Target, bacterial ribosome hibernation promoting factor: METHFTFRNMEPSDSAKEHVLKKMKKFQKYLIKPTRSTVILSTDRFLKQCEIAVIDNGHEYVGVESNQDMYVAIDKAVDKITTQLKKAKEKIKDHKKS

Starting antibody Fv: VH: QVQLQESGPGLVKPSETLSLTCTVSGFSVTDFNLHWVRQAPGKGLEWLGVIYVGGSTTYNTPFTSRLTISVDTSKNQFSLKLSSVTAADTAVYYCAREDLLAFSHWGQGTLVTVSS VL: EIVLTQSPDFQSVTPKEKVTITCRASQSVELQLHWYQQKPDQSPKLLIKHATELESGIPSRFSGSGSGTDFTLTINSLEAEDAATYYCQQTLSDPWTFGQGTKLEIK

Predicted structure:
Amino acid sequence: METHFTFRNMEPSDSAKEHVLKKMKKFQKYLIKPTRSTVILSTDRFLKQCEIAVIDNGHEYVGVESNQDMYVAIDKAVDKITTQLKKAKEKIKDHKKS
Amino acid sequence: QVQLQESGPGLVKPSETLSLTCTVSGFSVTDFNLHWVRQAPGKGLEWLGVIYVGGSTTYNTPFTSRLTISVDTSKNQFSLKLSSVTAADTAVYYCAREDLLAFSHWGQGTLVTVSS
Amino acid sequence: EIVLTQSPDFQSVTPKEKVTITCRASQSVELQLHWYQQKPDQSPKLLIKHATELESGIPSRFSGSGSGTDFTLTINSLEAEDAATYYCQQTLSDPWTFGQGTKLEIK
Repeated sequence: METHFTFRNMEPSDSAKEHVLKKMKKFQKYLIKPTRSTVILSTDRFLKQCEIAVIDNGHEYVGVESNQDMYVAIDKAVDKITTQLKKAKEKIKDHKKS
Repeated sequence: QVQLQESGPGLVKPSETLSLTCTVSGFSVTDFNLHWVRQAPGKGLEWLGVIYVGGSTTYNTPFTSRLTISVDTSKNQFSLKLSSVTAADTAVYYCAREDLLAFSHWGQGTLVTVSS
Repeated sequence: EIVLTQSPDFQSVTPKEKVTITCRASQSVELQLHWYQQKPDQSPKLLIKHATELESGIPSRFSGSGSGTDFTLTINSLEAEDAATYYCQQTLSDPWTFGQGTKLEIK
């Protein structure tokens, strides 16, 4: 799965990229047919925002979170994606196609 | 399915406040960045501002003193208030949901005319 | 503020022809350049996101190319229904800005 990063209103950060990739491993086991992911990290004054989209099995899963701490925003956005992927995988195990 | 719909008065008097509401369905207003865009008759698109997940806002420079964007989570709506309007504020107003920095979902637009 | 300059402002074209519309940014927007189609009395419709990604449900005759400051929207074999105004938009830097638009008419 190819991951693309965009940094808005901030300098690119290798430590932030590494943190995202590490945390995204949390949902790797729930992926079925991943094609790509997109990560947008942005700063607006005191607010840090992380937006993650994952294309898996023809479906798009998006998590958007904000926090004063960028790493907390990343962690929360990954958690939102993880929850969505878990629900989608449970639906397939019930032999119900989405 | 994702839907957005603008509502509000179509006529506003000069110097008064333009107030619009965007009602959304298929998603929560707390889960996505939400934007207002306008288009004066026969003109191009103009970005007005955004309310981010978490409630922070950013407004386009000409509007920083007149524009308020807010969310009502209980009604699953977000709104625009533009104070001290003039004829130059006559436009079609759109609400839009941001997906990865692009506007993949738009309301149908509502025309607001500023006239005596 | 990043200014987007589209070219041409207006073009009258024959069906089945290839059409190109350009968008030039006053500074790099990387890949955060999107294309919209707007028909009269309708809201804009996303065609291309992130410079090159075709939006779901958009016909494959539409494509986007470019990065940084120079971008192109291509309609390969124009259809009558493609008569519209086309806008580019950058979303890398606040404030978000649109190009001035390119109006296409069908002969």

The site lay mainly across the target's strands, where nonpolar Ile40, Leu47, Ala53, Val62 and Val64 sat among charged Arg8, Arg36, Asp44, Glu51 and Glu60. A loop contributed Asn9 and a helix Lys80. Binder residues carry H: or L: for the heavy or light chain, target residues have no prefix, and numbering is sequential along each chain. All complexes were modelled, and the binding outcomes were predicted from them rather than measured. Each design was built on and compared with the template, the best design up to that point.

In design 1, H:L100N/H:L101E/L:D94S sharply lowered predicted binding. In the template's CDR-H3, H:Leu100 had rested against Ile40, Glu51 and Ala53, with a backbone hydrogen bond to Glu51, and H:Leu101 against Arg8 and Ile40. L:Asp94 in CDR-L3 had formed a salt bridge with Arg8. The variant could not be placed reliably on the target. Polar side chains probably suited the Ile40 patch poorly, although the mutations were not tested separately.

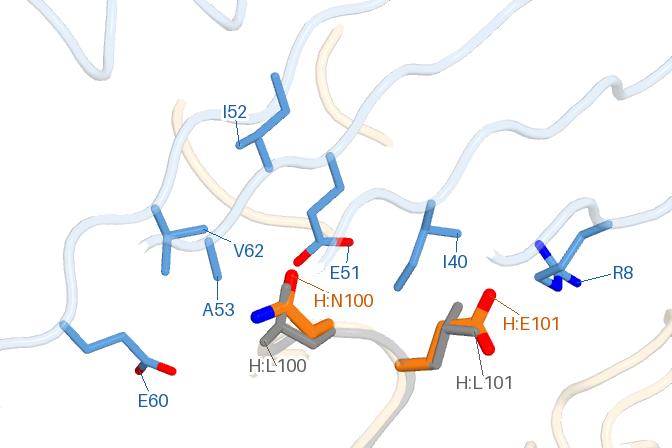
H:L100N/H:L101E overlaid on the template's pose near Arg8, Ile40, Glu51 and Ala53, with old side chains gray, new ones orange and target residues blue. In every panel, a dashed line is a polar contact in that particular model; the discussion ignores those that don't recur across predictions.

The predicted affinity of design 2, H:L101V, came out far behind the template's. No dependable binding arrangement emerged. Valine is still nonpolar, but it is shorter than leucine and branches nearer the backbone, so it may have lacked the reach to cover Arg8 and Ile40.

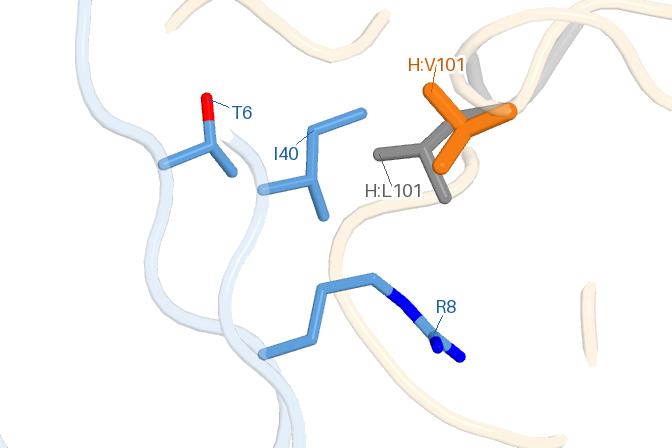
H:L101V overlaid on the template's pose beside Thr6, Arg8 and Ile40.

Against the target, design 3, H:Y52F, was predicted to perform far worse than the template. H:Tyr52 in CDR-H2 had leaned on Leu47, and without its hydroxyl the complex became uncertain. That contact did not explain the loss, since phenylalanine keeps the ring.

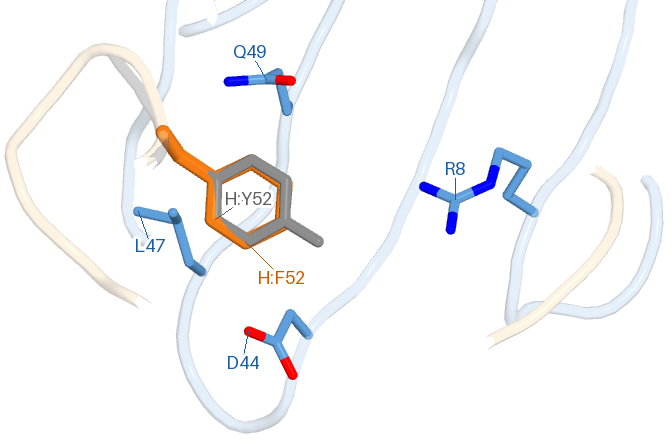
H:Y52F overlaid on the template's pose near Asp44, Leu47 and Gln49.

In design 4, H:D99T greatly raised predicted binding. H:Asp99 in CDR-H3 had held its negative charge close to Glu60, whereas the neutral threonine only grazed Glu51 and Val62. With so little new contact, relief of repulsion was the likely cause. This design became the template.

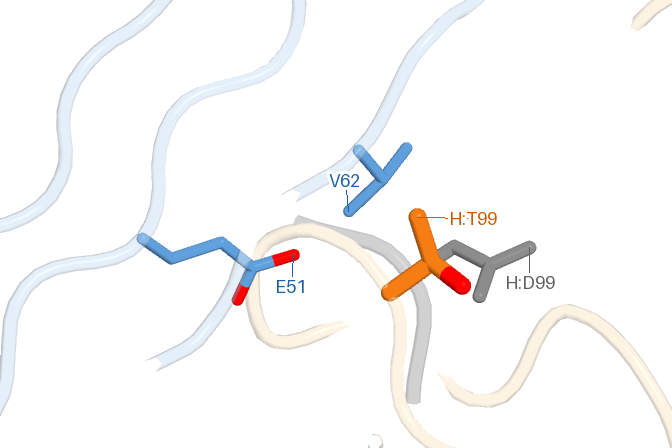
H:D99T with Glu51 and Val62.

The computed affinity of design 5, H:T57Q, came out about even with the template's. H:Thr57 in CDR-H2 had made no lasting contact, and the longer glutamine merely brushed Asp44. The position seemed peripheral, and threonine stayed.

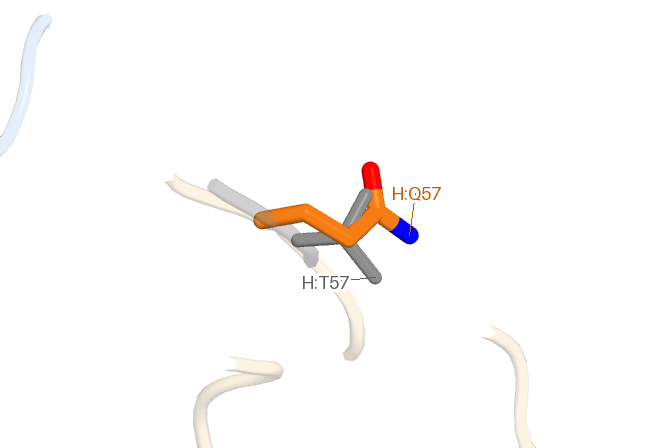
H:T57Q, with no target residue near enough to draw.

Design 6, L:E53D, performed on par with the template in the predictions. Either acid at this CDR-L2 position formed a salt bridge with Arg36, suggesting that the pairing tolerated a shorter side chain. Glutamate was retained.

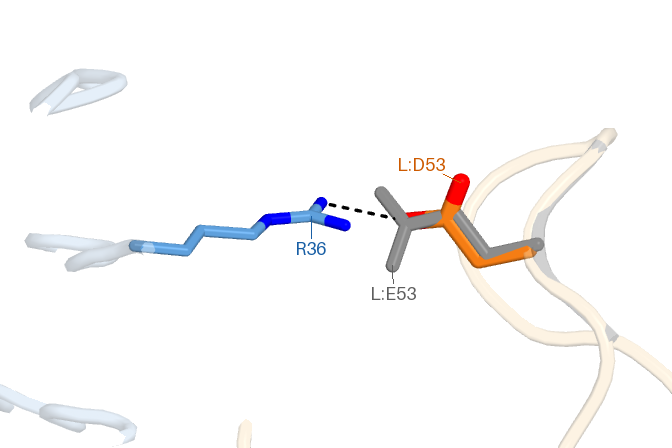
L:E53D with Arg36.

In design 7, H:L101K lowered modelled binding. Lysine preserved leucine's packing against Arg8 and Ile40 and added a hydrogen bond to Gln49, but it brought a positive charge close to Arg8. Repulsion, along with the cost of holding a charge against a nonpolar surface, probably outweighed the new bond.

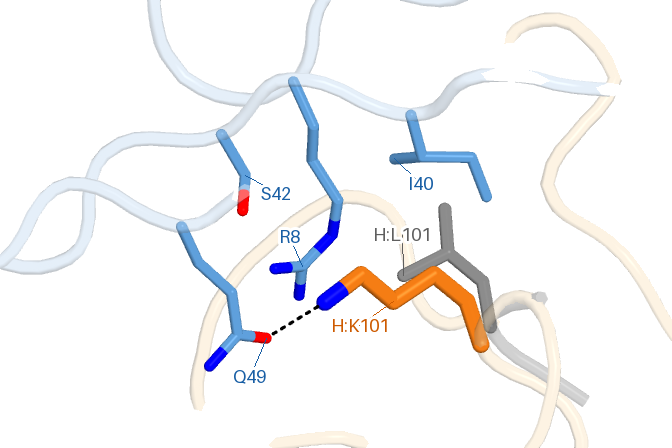
H:L101K among Arg8, Ile40, Ser42 and Gln49.

The expected affinity of design 8, H:Y52Q/L:T91D, fell behind the template's. H:Tyr52 had lain against Asp44 and Leu47, and glutamine kept only Asp44. In CDR-L3, L:Asp91 made a backbone hydrogen bond to Arg8, which threonine had scarcely reached in this template. Elsewhere, H:Val53 gained contact with Glu65 and L:Lys49 a salt bridge with Glu60, while H:Thr58 lost its hydrogen bond to Asp44. The losses around Asp44 and Leu47 may have dominated, but neither mutation was isolated.

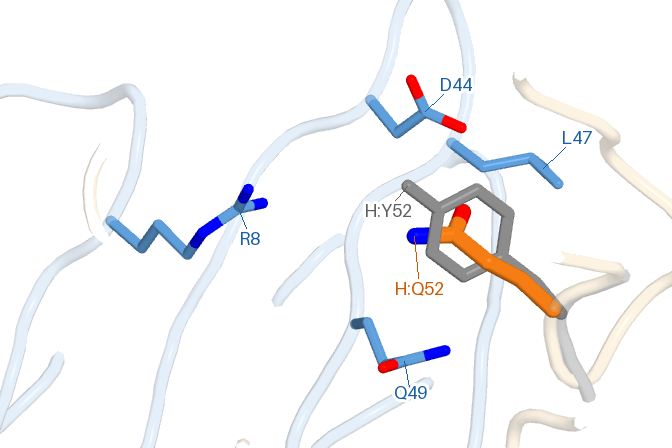
H:Y52Q near Asp44, Leu47 and Gln49.

Against the target, design 9, H:T99Y/H:L101V, was predicted to fare much worse than the template. Its placement was too uncertain for contacts to be read. A bulky ring had replaced the small threonine near Glu51 and Val62, but H:L101V had already been very costly alone, so the tyrosine's share remained unknown.

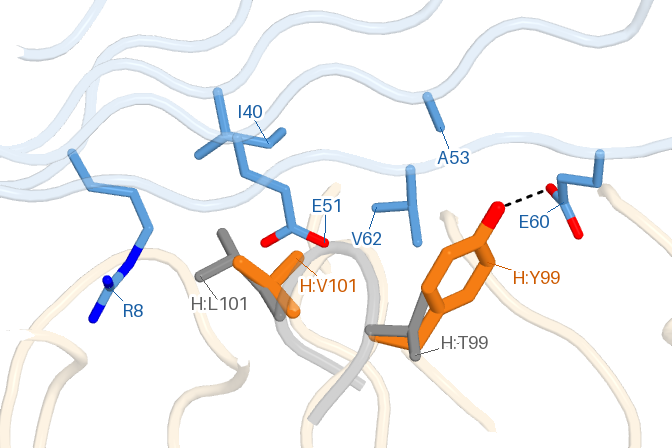
H:T99Y/H:L101V with Arg8, Ile40, Glu51 and Val62.

In design 10, H:Y52F kept predicted binding about steady. Phenylalanine lay against Asp44 and Leu47 just as tyrosine had, and it was not carried forward. The same mutation had been damaging in design 3, before H:D99T. Perhaps the interface tolerated it better once the repulsion at Glu60 was gone.

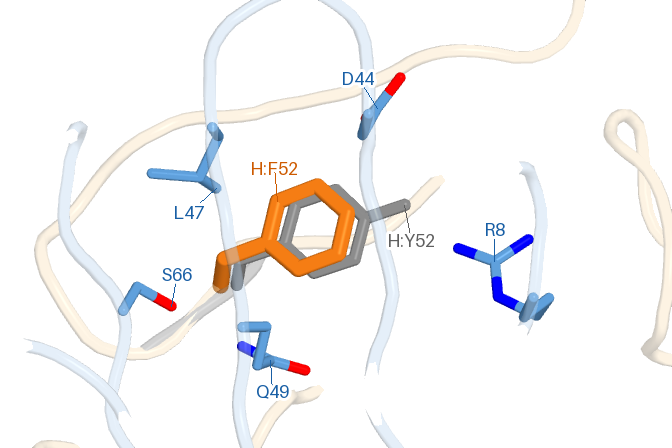
H:Y52F with Asp44, Leu47, Gln49 and Ser66.

The predicted affinity of design 11, H:T58N/L:L92F, came out ahead of the template's. In CDR-H2, H:Asn58 kept threonine's hydrogen bond to Asp44 and also packed against that residue. In CDR-L3, L:Phe92 only skimmed Arg8 and Asn9, much as leucine had. The closer fit at Asp44 was a plausible cause, though neither mutation was tested alone. Both entered the template.

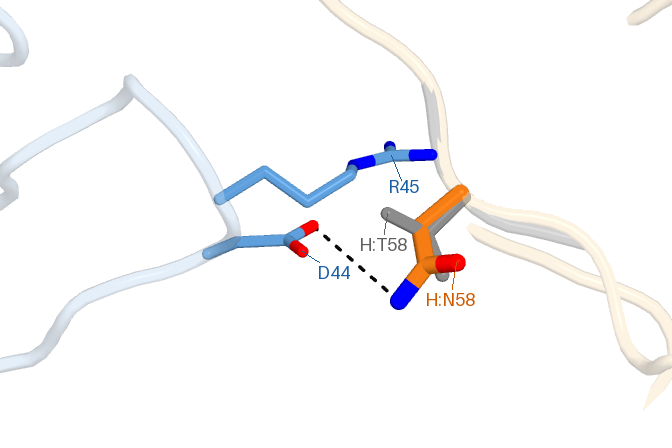
H:T58N beside Asp44 and Arg45.

Design 12, H:L101F/L:W96P, performed worse than the template in the predictions. Phenylalanine kept leucine's contacts with Arg8 and Ile40 and extended to Ser42. In CDR-L3, however, L:Trp96 had rested against Arg8, and proline made no persistent contact. Aromatic rings suit arginine's flat guanidinium group, so losing the tryptophan may have mattered, as might proline's backbone constraint or phenylalanine's bulk.

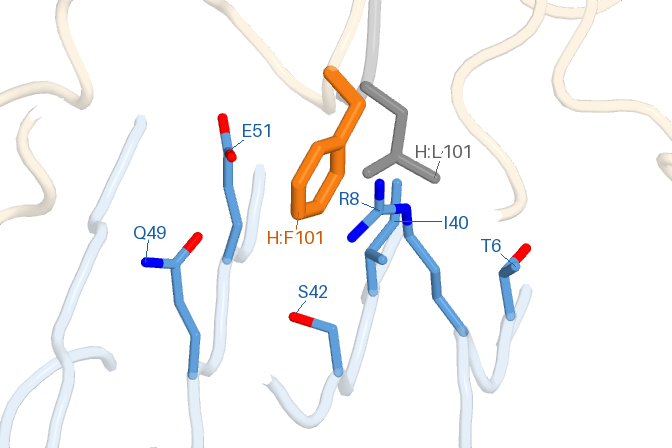
H:L101F with Arg8, Ile40 and Ser42.

In design 13, H:V53I/H:N58S/H:L101D steeply lowered computed binding. No trustworthy complex was obtained. In the template, H:Val53 in CDR-H2 had touched Val64 and made a backbone hydrogen bond to Ser66, while H:Asn58 had engaged Asp44. Putting a short, charged aspartate in place of H:Leu101 beside Ile40 was a likely contributor, given the earlier results there, but the other mutations could not be cleared.

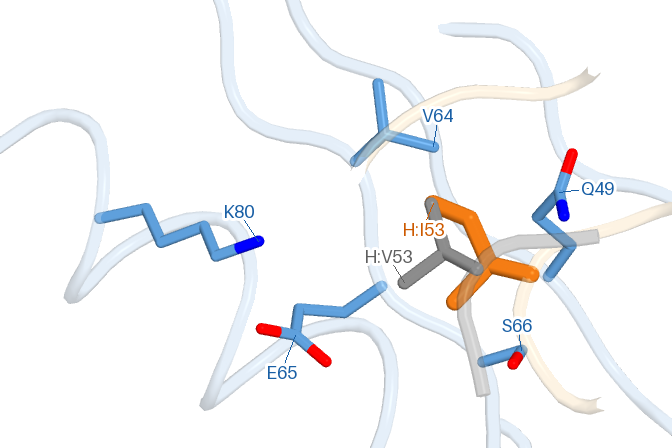
H:V53I near Val64, Glu65 and Ser66.

The modelled affinity of design 14, H:Y52R/L:Q32F/L:F92L, came out ahead of the template's. H:Arg52 formed a salt bridge with Asp44, replacing tyrosine's hydrogen bond there and its packing against Asp44 and Leu47. H:Asn58 lost its own hydrogen bond to Asp44. In CDR-L1, L:Phe32 covered Thr6 and Arg8 as glutamine had, and the restored L:Leu92 made backbone hydrogen bonds to Arg8 and Asn9. Charge pairing and the backbone bonds could both have helped, so no single mutation took the credit. All three were carried forward.

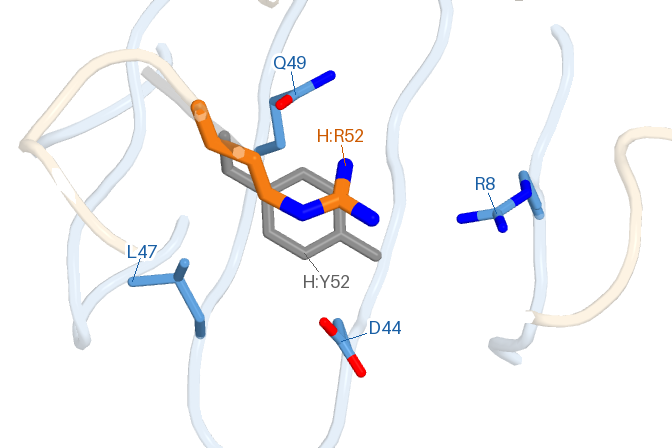
H:Y52R with Arg8, Asp44, Leu47 and Gln49.

Against the target, design 15, L:L92H, was expected to perform worse than the template. Histidine kept the backbone hydrogen bond to Arg8 but lost the one to Asn9. The side chain may have acted indirectly, by influencing how the loop's backbone met the target in this template.

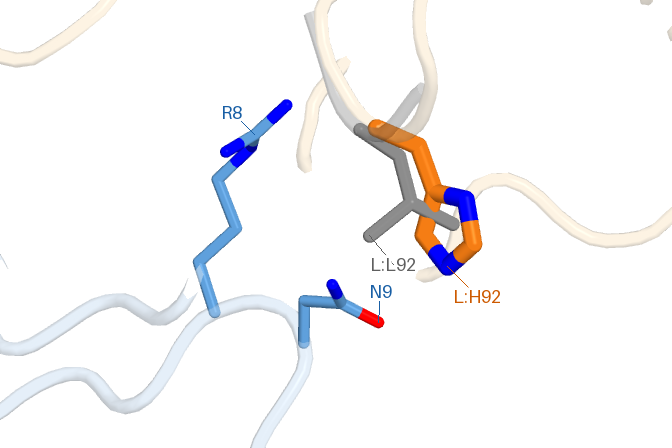
L:L92H beside Arg8 and Asn9.

In design 16, H:F32Y/H:S56W/H:E98T greatly lowered predicted binding. H:Tyr32 in CDR-H1 kept phenylalanine's contact with Val62 and added Glu60. H:Trp56 in CDR-H2 lay against Ser66, whereas serine had brushed Leu47. In CDR-H3, H:Thr98 removed a negative charge near Glu51 and only just reached Glu60. These contacts did not explain so large a drop, but removing a like charge evidently did not guarantee a gain.

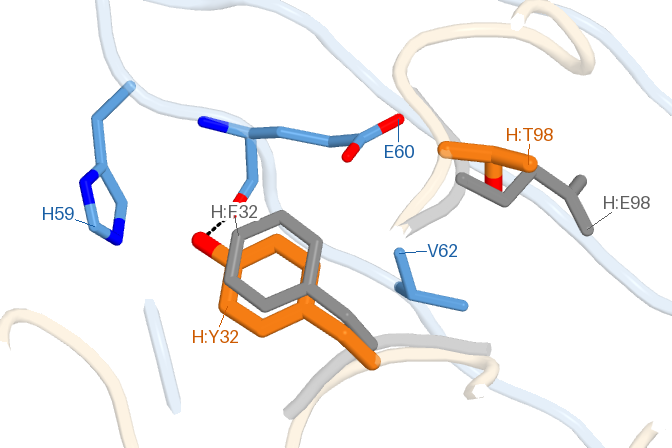
H:F32Y/H:E98T near His59, Glu60 and Val62, with the template overlaid on the variant's pose.

Design 14 was the best overall, with predicted binding far better than the start's. Its net mutations were H:Y52R/H:T58N/H:D99T/L:Q32F, and its interface was modelled with confidence.

Final sequence: VH: QVQLQESGPGLVKPSETLSLTCTVSGFSVTDFNLHWVRQAPGKGLEWLGVIRVGGSTNYNTPFTSRLTISVDTSKNQFSLKLSSVTAADTAVYYCARETLLAFSHWGQGTLVTVSS VL: EIVLTQSPDFQSVTPKEKVTITCRASQSVELFLHWYQQKPDQSPKLLIKHATELESGIPSRFSGSGSGTDFTLTINSLEAEDAATYYCQQTLSDPWTFGQGTKLEIK

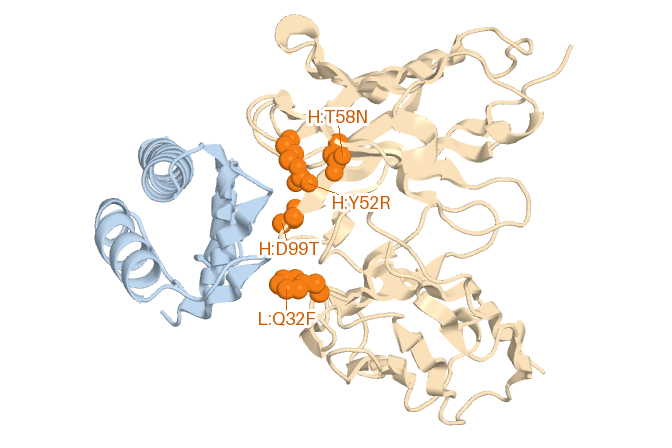
The whole final complex, with the target pale blue, the binder pale orange and side chains that differ from the start as orange spheres.

The predictions favored a nonpolar CDR-H3 centre, with H:Leu100 over Thr38, Ile40, Glu51 and Ala53, and H:Leu101 against Arg8 and Ile40. Next to it they favored small, neutral H:Thr99 over an acid near Glu60, the only gain traced to a single mutation. Asp44 was well served by positively charged H:Arg52, and the region of Thr6, Arg8 and Asn9 by aromatic L:Phe32 and the backbone of L:Leu92, although these were supported only as a set. Salt bridges from H:Asp31 to Lys80 and from L:Glu53 to Arg36 were present in both the starting and final complexes, and aspartate served about equally well opposite Arg36. H:Phe32 and H:Val53 supplied nonpolar cover for Val62 and Val64.

The predictions argued against shortening H:Leu101 or giving it a charge, and against histidine in place of L:Leu92. Less directly, they cautioned against removing L:Trp96 or changing H:Phe32, H:Ser56 and H:Glu98 together. Overall they favored a binder that covered the nonpolar strand surface with side chains of sufficient reach and met Arg36, Asp44 and Lys80 with opposite charges.